Mutating a nanobody against a helix-turn-helix domain protein

The target was a helix-turn-helix domain protein: MFNQYQDLLNVEELCEILGIGKNVAYELLNNGEVKAFKRGRIWKIPKIAVQNYVLISSGLNQRTSYRDSNI

The starting nanobody, numbered sequentially along its chain, was: QVQLVESGGGLVQAGGSLRLSCAASGSDFRPTIMGWYRQAPGKQRELVAVIVAGGLALYADSVEGRSTISSDNAKNTVYLQLSSLKPEDTAVYYCNAHVRESRDSTEVYTYWGQGTQVTVSS

Predicted structure:
Amino acid sequence: MFNQYQDLLNVEELCEILGIGKNVAYELLNNGEVKAFKRGRIWKIPKIAVQNYVLISSGLNQRTSYRDSNI
Amino acid sequence: QVQLVESGGGLVQAGGSLRLSCAASGSDFRPTIMGWYRQAPGKQRELVAVIVAGGLALYADSVEGRSTISSDNAKNTVYLQLSSLKPEDTAVYYCNAHVRESRDSTEVYTYWGQGTQVTVSS
Repeated sequence: MFNQYQDLLNVEELCEILGIGKNVAYELLNNGEVKAFKRGRIWKIPKIAVQNYVLISSGLNQRTSYRDSNI
Repeated sequence: QVQLVESGGGLVQAGGSLRLSCAASGSDFRPTIMGWYRQAPGKQRELVAVIVAGGLALYADSVEGRSTISSDNAKNTVYLQLSSLKPEDTAVYYCNAHVRESRDSTEVYTYWGQGTQVTVSS
């Protein structure tokens, strides 16, 4: 019975998926908002970690400021 | 400043379909995450679907297989296609966007639309 593999992303792919720059991507990785690990010096980012980050940011996290559309 | 305007709601019979639109207006709209939420009377607002800038889409279990979220980059518009509608899908549907001023901006601003009513009759 074969184990199912998850896709592992690199930092460039994380940037592309989330529409962010490397500065922000490394901040999310280093502060643990995107749960990932290093293999050597290279970040390896499970797709599920990106999904969880998106869900937390969208469903559970209202910590960002709300802005009126008439700013 | 950014304004989100939902449209496409209305009255539909069970088993029918609707396409909701969320158009963003204002300067420098660069969302990283856009989503659809809904709130039925007496219930908490719940996530329906979310899409990120790179096209990854995630769905609540309650609409999985019956919904598609998509974006049109040229129009700053996000769509939610709902099919096989049920009376329990009756709610006000809200668009939400998480926006950074630039790709390297660490601050995230959240915008909500005013909502569009969806009513599913039997």

All structures and binding effects described here were computed, and none was measured.

Once L58Y+D104F was introduced, the nanobody became a far weaker predicted binder than the starting design, which served as the baseline. In CDR2, L58 had rested against target Q51, V54 and L55, and tyrosine lost L55. In CDR3, F104 engaged target G21 and N23, which aspartate had only grazed, but the pose shifted and binder R103 left target G19. Either mutation could have been responsible, and neither was kept.

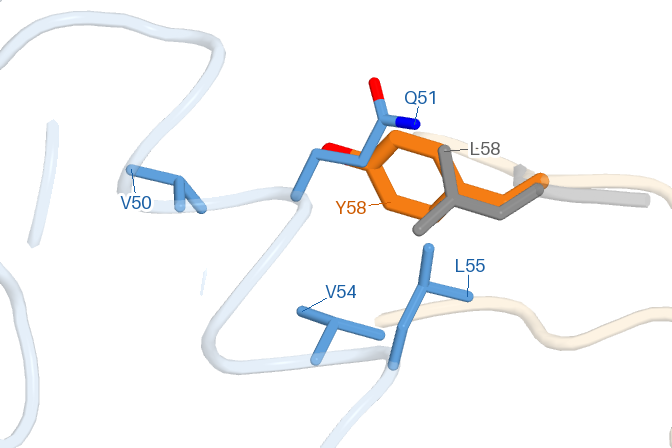
L58Y beside target Q51, V54 and L55, with the old side chain gray, the new one orange and target residues blue. Each close-up shows one of several predicted models, with close polar atoms joined by dashes; a bond that most other predictions lack is treated as absent in the text.

For I33V, predicted binding to the target was lower. This CDR1 isoleucine had leaned on target V54, whereas valine, one carbon smaller, only brushed target S58. The binder moved and its V50 also lost target V54, suggesting poorer cover of that hydrophobic side chain. I33 stayed.

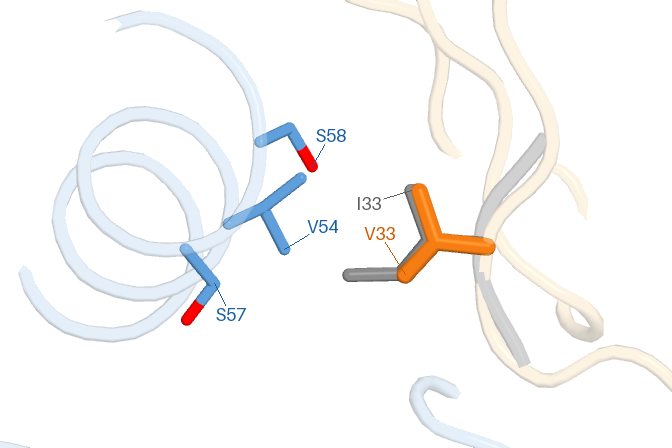
I33V with target V54, S57 and S58.

According to the prediction, Y109F made the binder no better or worse at holding the target. The pose moved, but neither ring at this CDR3 position made a lasting contact, so the hydroxyl appeared dispensable. The baseline stood.

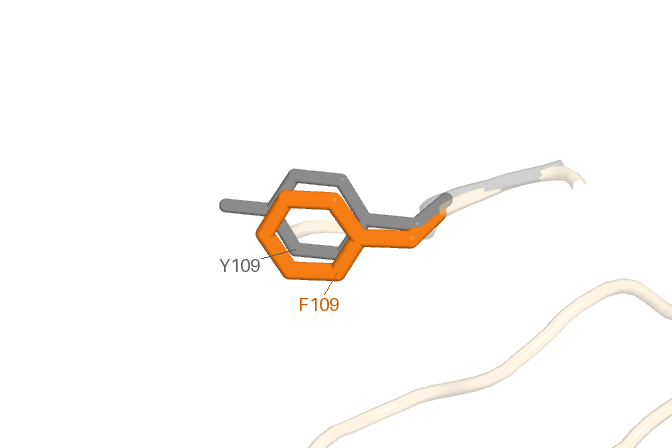
Y109F, with the old binder overlaid on the new pose and no target residue close enough to draw.

With Y111W, the binder was expected to hold the target about as tightly as the baseline. Neither aromatic residue at this CDR3 site settled against the target. A new contact between binder R45 and target L60 brought no evident benefit, and Y111 was retained.

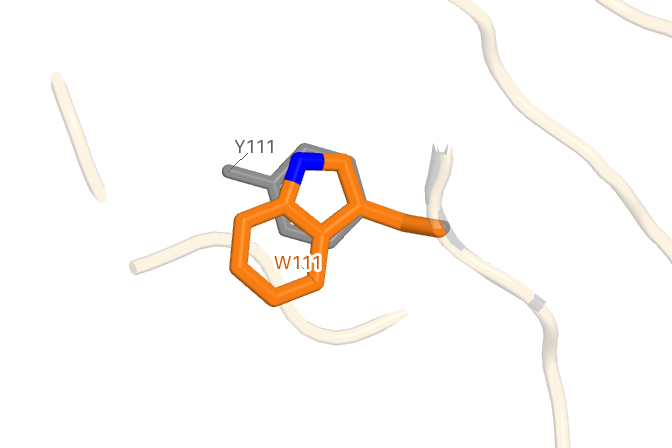
Y111W, with the old binder overlaid on the new pose and no target residue in range.

The computed verdict on V50P+L58G was much worsened binding. In CDR2, proline added target L55 and S58 to valine's contact with target V54, while glycine gave up nearly all of leucine's packing. The shifted pose gained contacts elsewhere, but these may not have made up for the missing side chain or altered backbone flexibility. Both mutations were dropped.

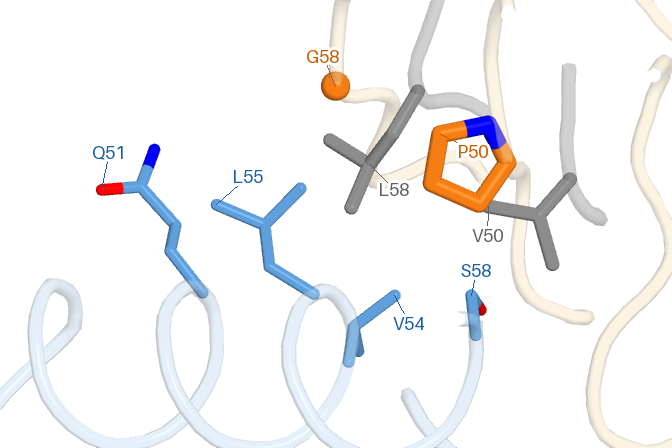
V50P+L58G with target Q51, V54, L55 and S58.

The modelled interface for G54N+L56M was about as good as the baseline's. In CDR2, N54 preserved glycine's backbone hydrogen bond to target I17 and added packing there, while M56 only skimmed I17, where leucine had packed. Binder A53 also gained contacts with target I17 and L18. Gains and losses may have cancelled, and the baseline was unchanged.

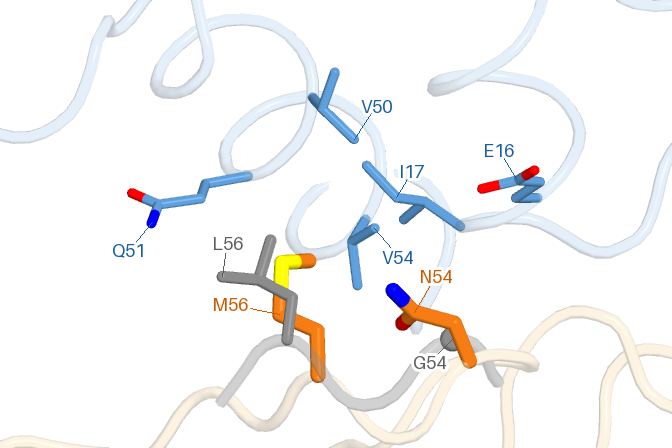
G54N+L56M with target E16, I17 and V54.

Once L56M+V108S was introduced, the nanobody became a weaker binder in the model. This time methionine left target I17 for F2, Q51 and V54, and binder V50 lost target V54. CDR3 position 108 had no stable contact before or after, so suspicion fell on L56M, although an indirect effect of serine remained possible. Neither was adopted.

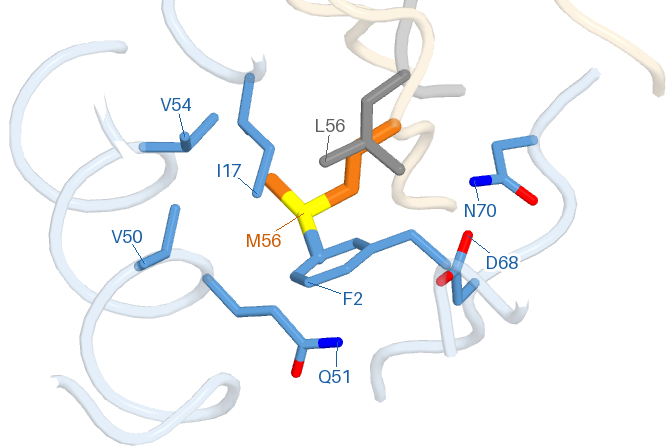
L56M with target F2, I17, Q51 and V54.

For Y109R, predicted binding was essentially steady. Despite a shift in pose, the positively charged arginine found no consistent partner, just as tyrosine had found none. Y109 remained.

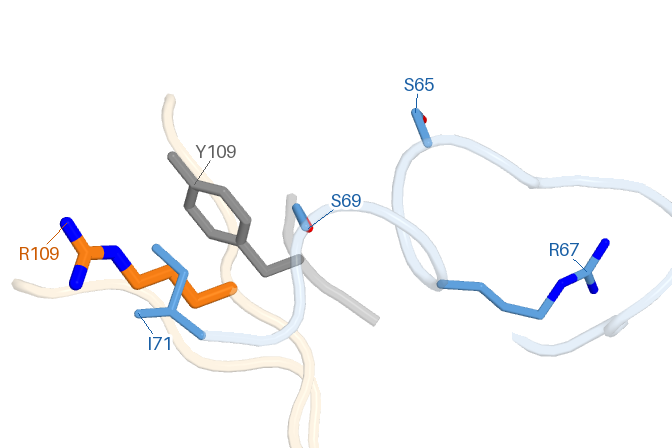
Y109R with target S65, R67, S69 and I71.

According to the prediction, L56T made the binder far worse at holding the target. Leucine had lain against target I17, while the shorter, more polar threonine made no lasting contact. As a lone mutation, this was good evidence that position 56 needed hydrophobic reach, and leucine was kept.

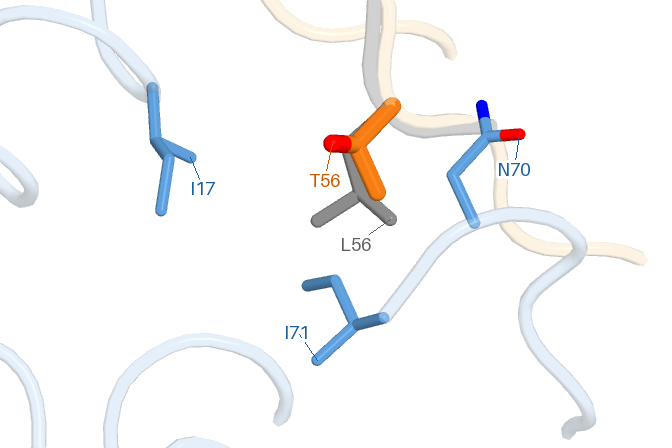
L56T with target I17, N70 and I71, the old binder overlaid on the new pose.

With Y109L, the nanobody was expected to bind much like the baseline, which stayed in place. The pose shifted, but leucine, like tyrosine, did not engage the target. Aromatic, charged and aliphatic residues had now fared alike here, as would suit a position outside the interface.

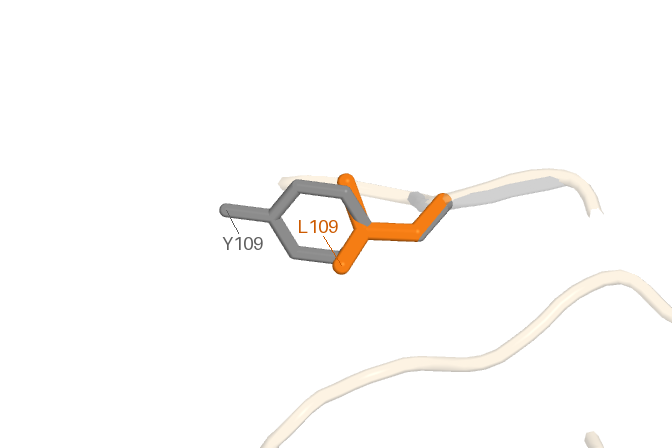
Y109L, with the old binder overlaid on the new pose and no target residue nearby.

The computed verdict on V50L+S105N was sharply worsened binding. Leucine at binder position 50 traded target V54 for L55 and S58 as the pose moved, whereas CDR3 position 105 only grazed target V24 in either form. The larger leucine may have fitted poorly against the target helix, though it was not tested alone. The pair was discarded.

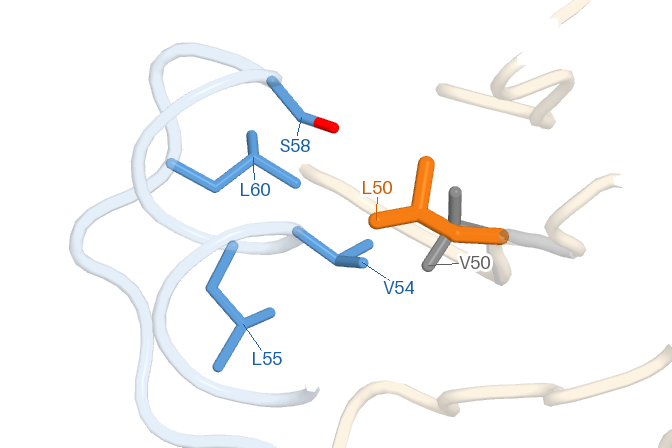
V50L with target V54, L55, S58 and L60, the old binder overlaid on the new pose.

The modelled interface for G54V+D104L was far worse than the baseline's. G54 had hydrogen-bonded to the backbone of target I17, and D104 had lightly touched target G21 through V24. The variant could not be placed reliably on the target, so contacts could not explain the result. Neither mutation went forward.

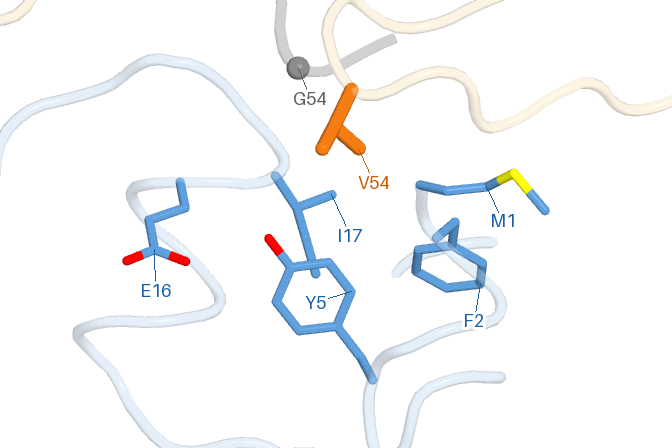
G54V with target F2, E16 and I17.

Once T32Y+H98Q was introduced, the nanobody became a tighter predicted binder. In CDR1, threonine had only skimmed target L18, G19 and I20, but tyrosine packed against L18, I20 and Y53 and hydrogen-bonded to Y53. In CDR3, glutamine replaced histidine's glancing contacts with a hydrogen bond to the backbone of target S57. The pose shifted, and binder V52 lost target I17. Both new side chains plausibly bridged gaps, though their contributions could not be separated. This variant became the baseline.

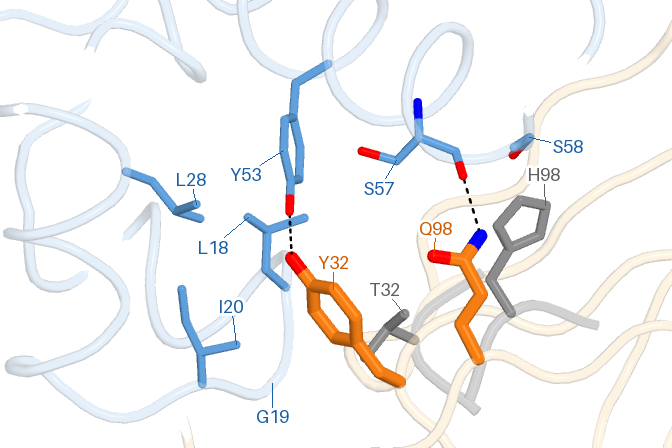
T32Y+H98Q with target L18, I20, Y53 and S57.

For Y32V+L58Y, predicted binding was far lower than for the new baseline. Valine surrendered the ring's packing and hydrogen bond, barely reaching target L18. Y58 again lost target L55, although it picked up target D68. Both losses could have mattered, and the variant was set aside.

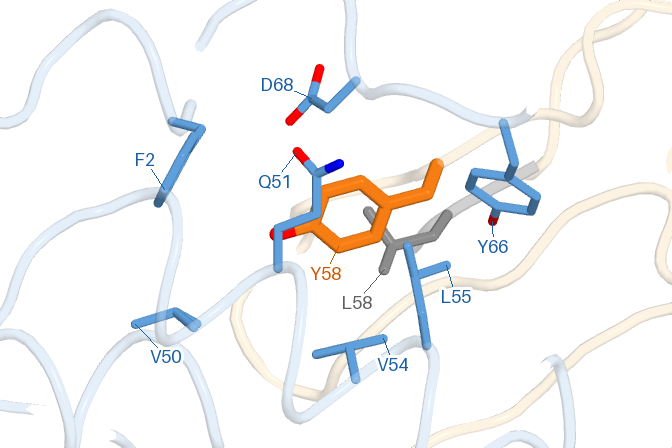
L58Y with target Q51, V54, L55 and D68.

According to the prediction, Y32I+L58Q made the binder much worse at holding the target. Like valine, I32 only brushed target L18, suggesting that hydrophobicity alone could not replace tyrosine. Q58 kept target Q51 and L55 and hydrogen-bonded to the Q51 backbone, but lost leucine's contact with target V54. The baseline held.

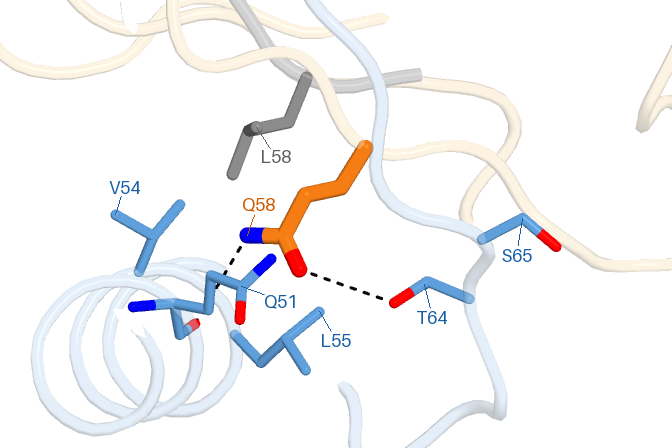
L58Q with target Q51, V54 and L55.

With V52T, the nanobody was expected to bind the target more tightly. At this CDR2 position, threonine preserved valine's packing against target L18 and V54 and added a hydrogen bond to the backbone of target I17. The two side chains have nearly the same shape, so the hydroxyl probably satisfied a backbone group without disturbing the fit. V52T joined the baseline.

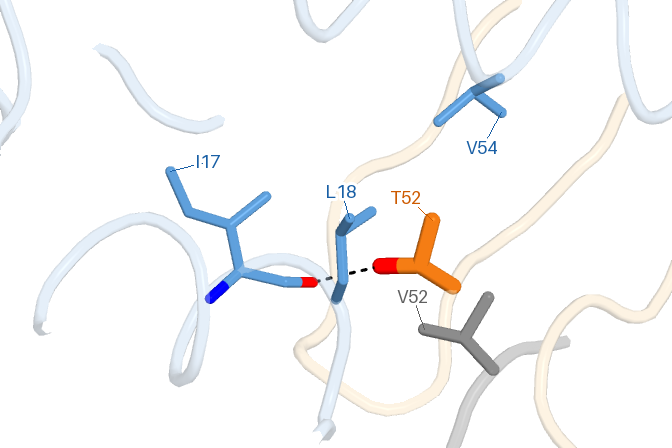
V52T with target I17, L18 and V54.

The computed verdict on I33K was worsened binding. In this baseline, I33 only lightly touched target V54, S57 and S58. Lysine hydrogen-bonded to S58, and CDR3 gained contacts too, so the contacts alone did not explain the decline. Placing a charge near hydrophobic target V54 may have been costly. I33 was kept.

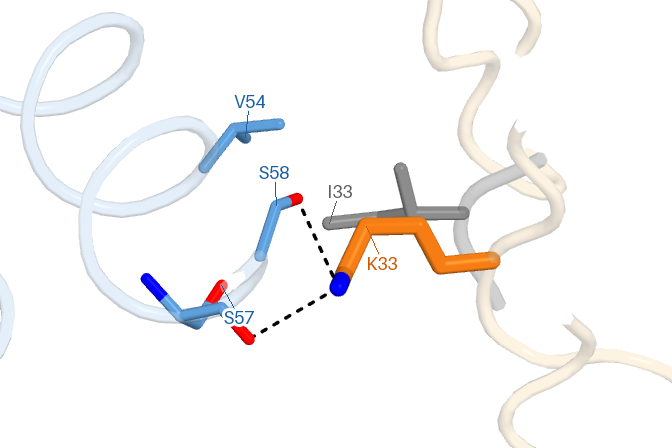
I33K with target V54, S57 and S58.

The modelled interface for Y32F+G54R was far poorer than the baseline's. F32 packed against target L18, I20 and Y53 but lacked the hydroxyl to bond with Y53. R54 lay against target E16 and I17 without glycine's backbone hydrogen bond. Either missing bond might have contributed, and both mutations were rejected.

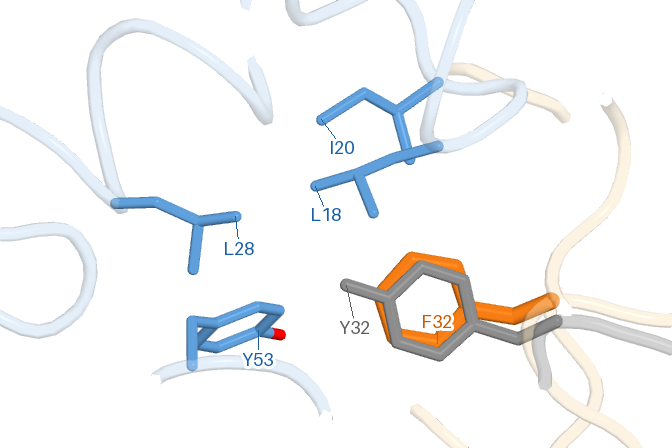
Y32F with target L18, I20, L28 and Y53.

Once Y111Q was introduced, the nanobody became neither a tighter nor a weaker predicted binder. Glutamine, like tyrosine and tryptophan before it, made no persistent target contact, and it was not carried forward.

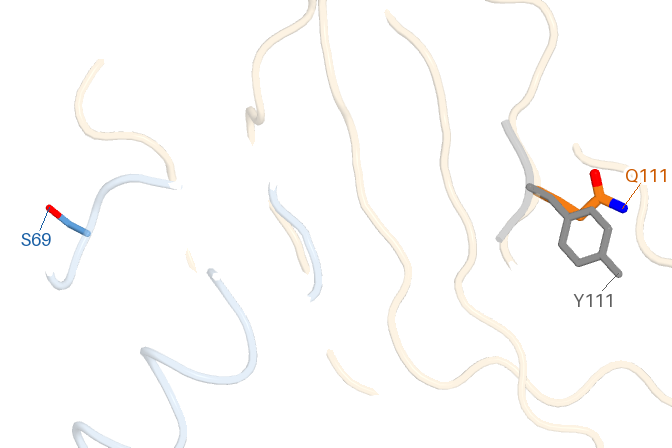
Y111Q with target S69.

The best design overall carried T32Y+V52T+H98Q, had a confidently modelled interface, and was predicted to bind far better than the start: QVQLVESGGGLVQAGGSLRLSCAASGSDFRPYIMGWYRQAPGKQRELVAVITAGGLALYADSVEGRSTISSDNAKNTVYLQLSSLKPEDTAVYYCNAQVRESRDSTEVYTYWGQGTQVTVSS

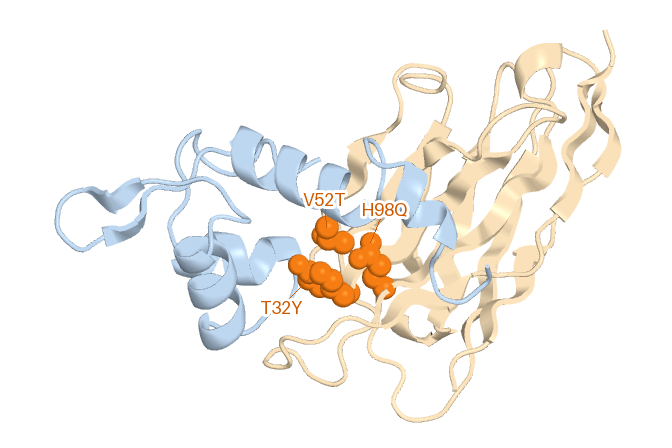
The final complex, with the target pale blue, the binder pale orange and side chains that differ from the start as orange spheres.

The predictions favored a binder that covered the target's hydrophobic helical surface and added hydrogen bonds without sacrificing that cover. Leucine suited binder position 56, against target F2 and I17, and position 58, against target Q51, V54 and L55. A small hydroxyl-bearing threonine suited position 52. Tyrosine at 32, reaching target I20 and Y53, and glutamine at 98, reaching the backbone of target S57, were favored as a pair. Binder G54, Y37 and R103 supplied further hydrogen bonds to the target backbone, at I17, S58 and the I20–G21 loop respectively, although Y37 and R103 were never varied.

The predictions disfavored a short polar residue at binder position 56 and valine or lysine at 33. Replacing V50 or L58, removing Y32, or putting valine or arginine at 54 or a large hydrophobic residue at 104 also fared badly, though always alongside a second mutation. Positions 109 and 111 tolerated every substitution tried but offered no predicted gain.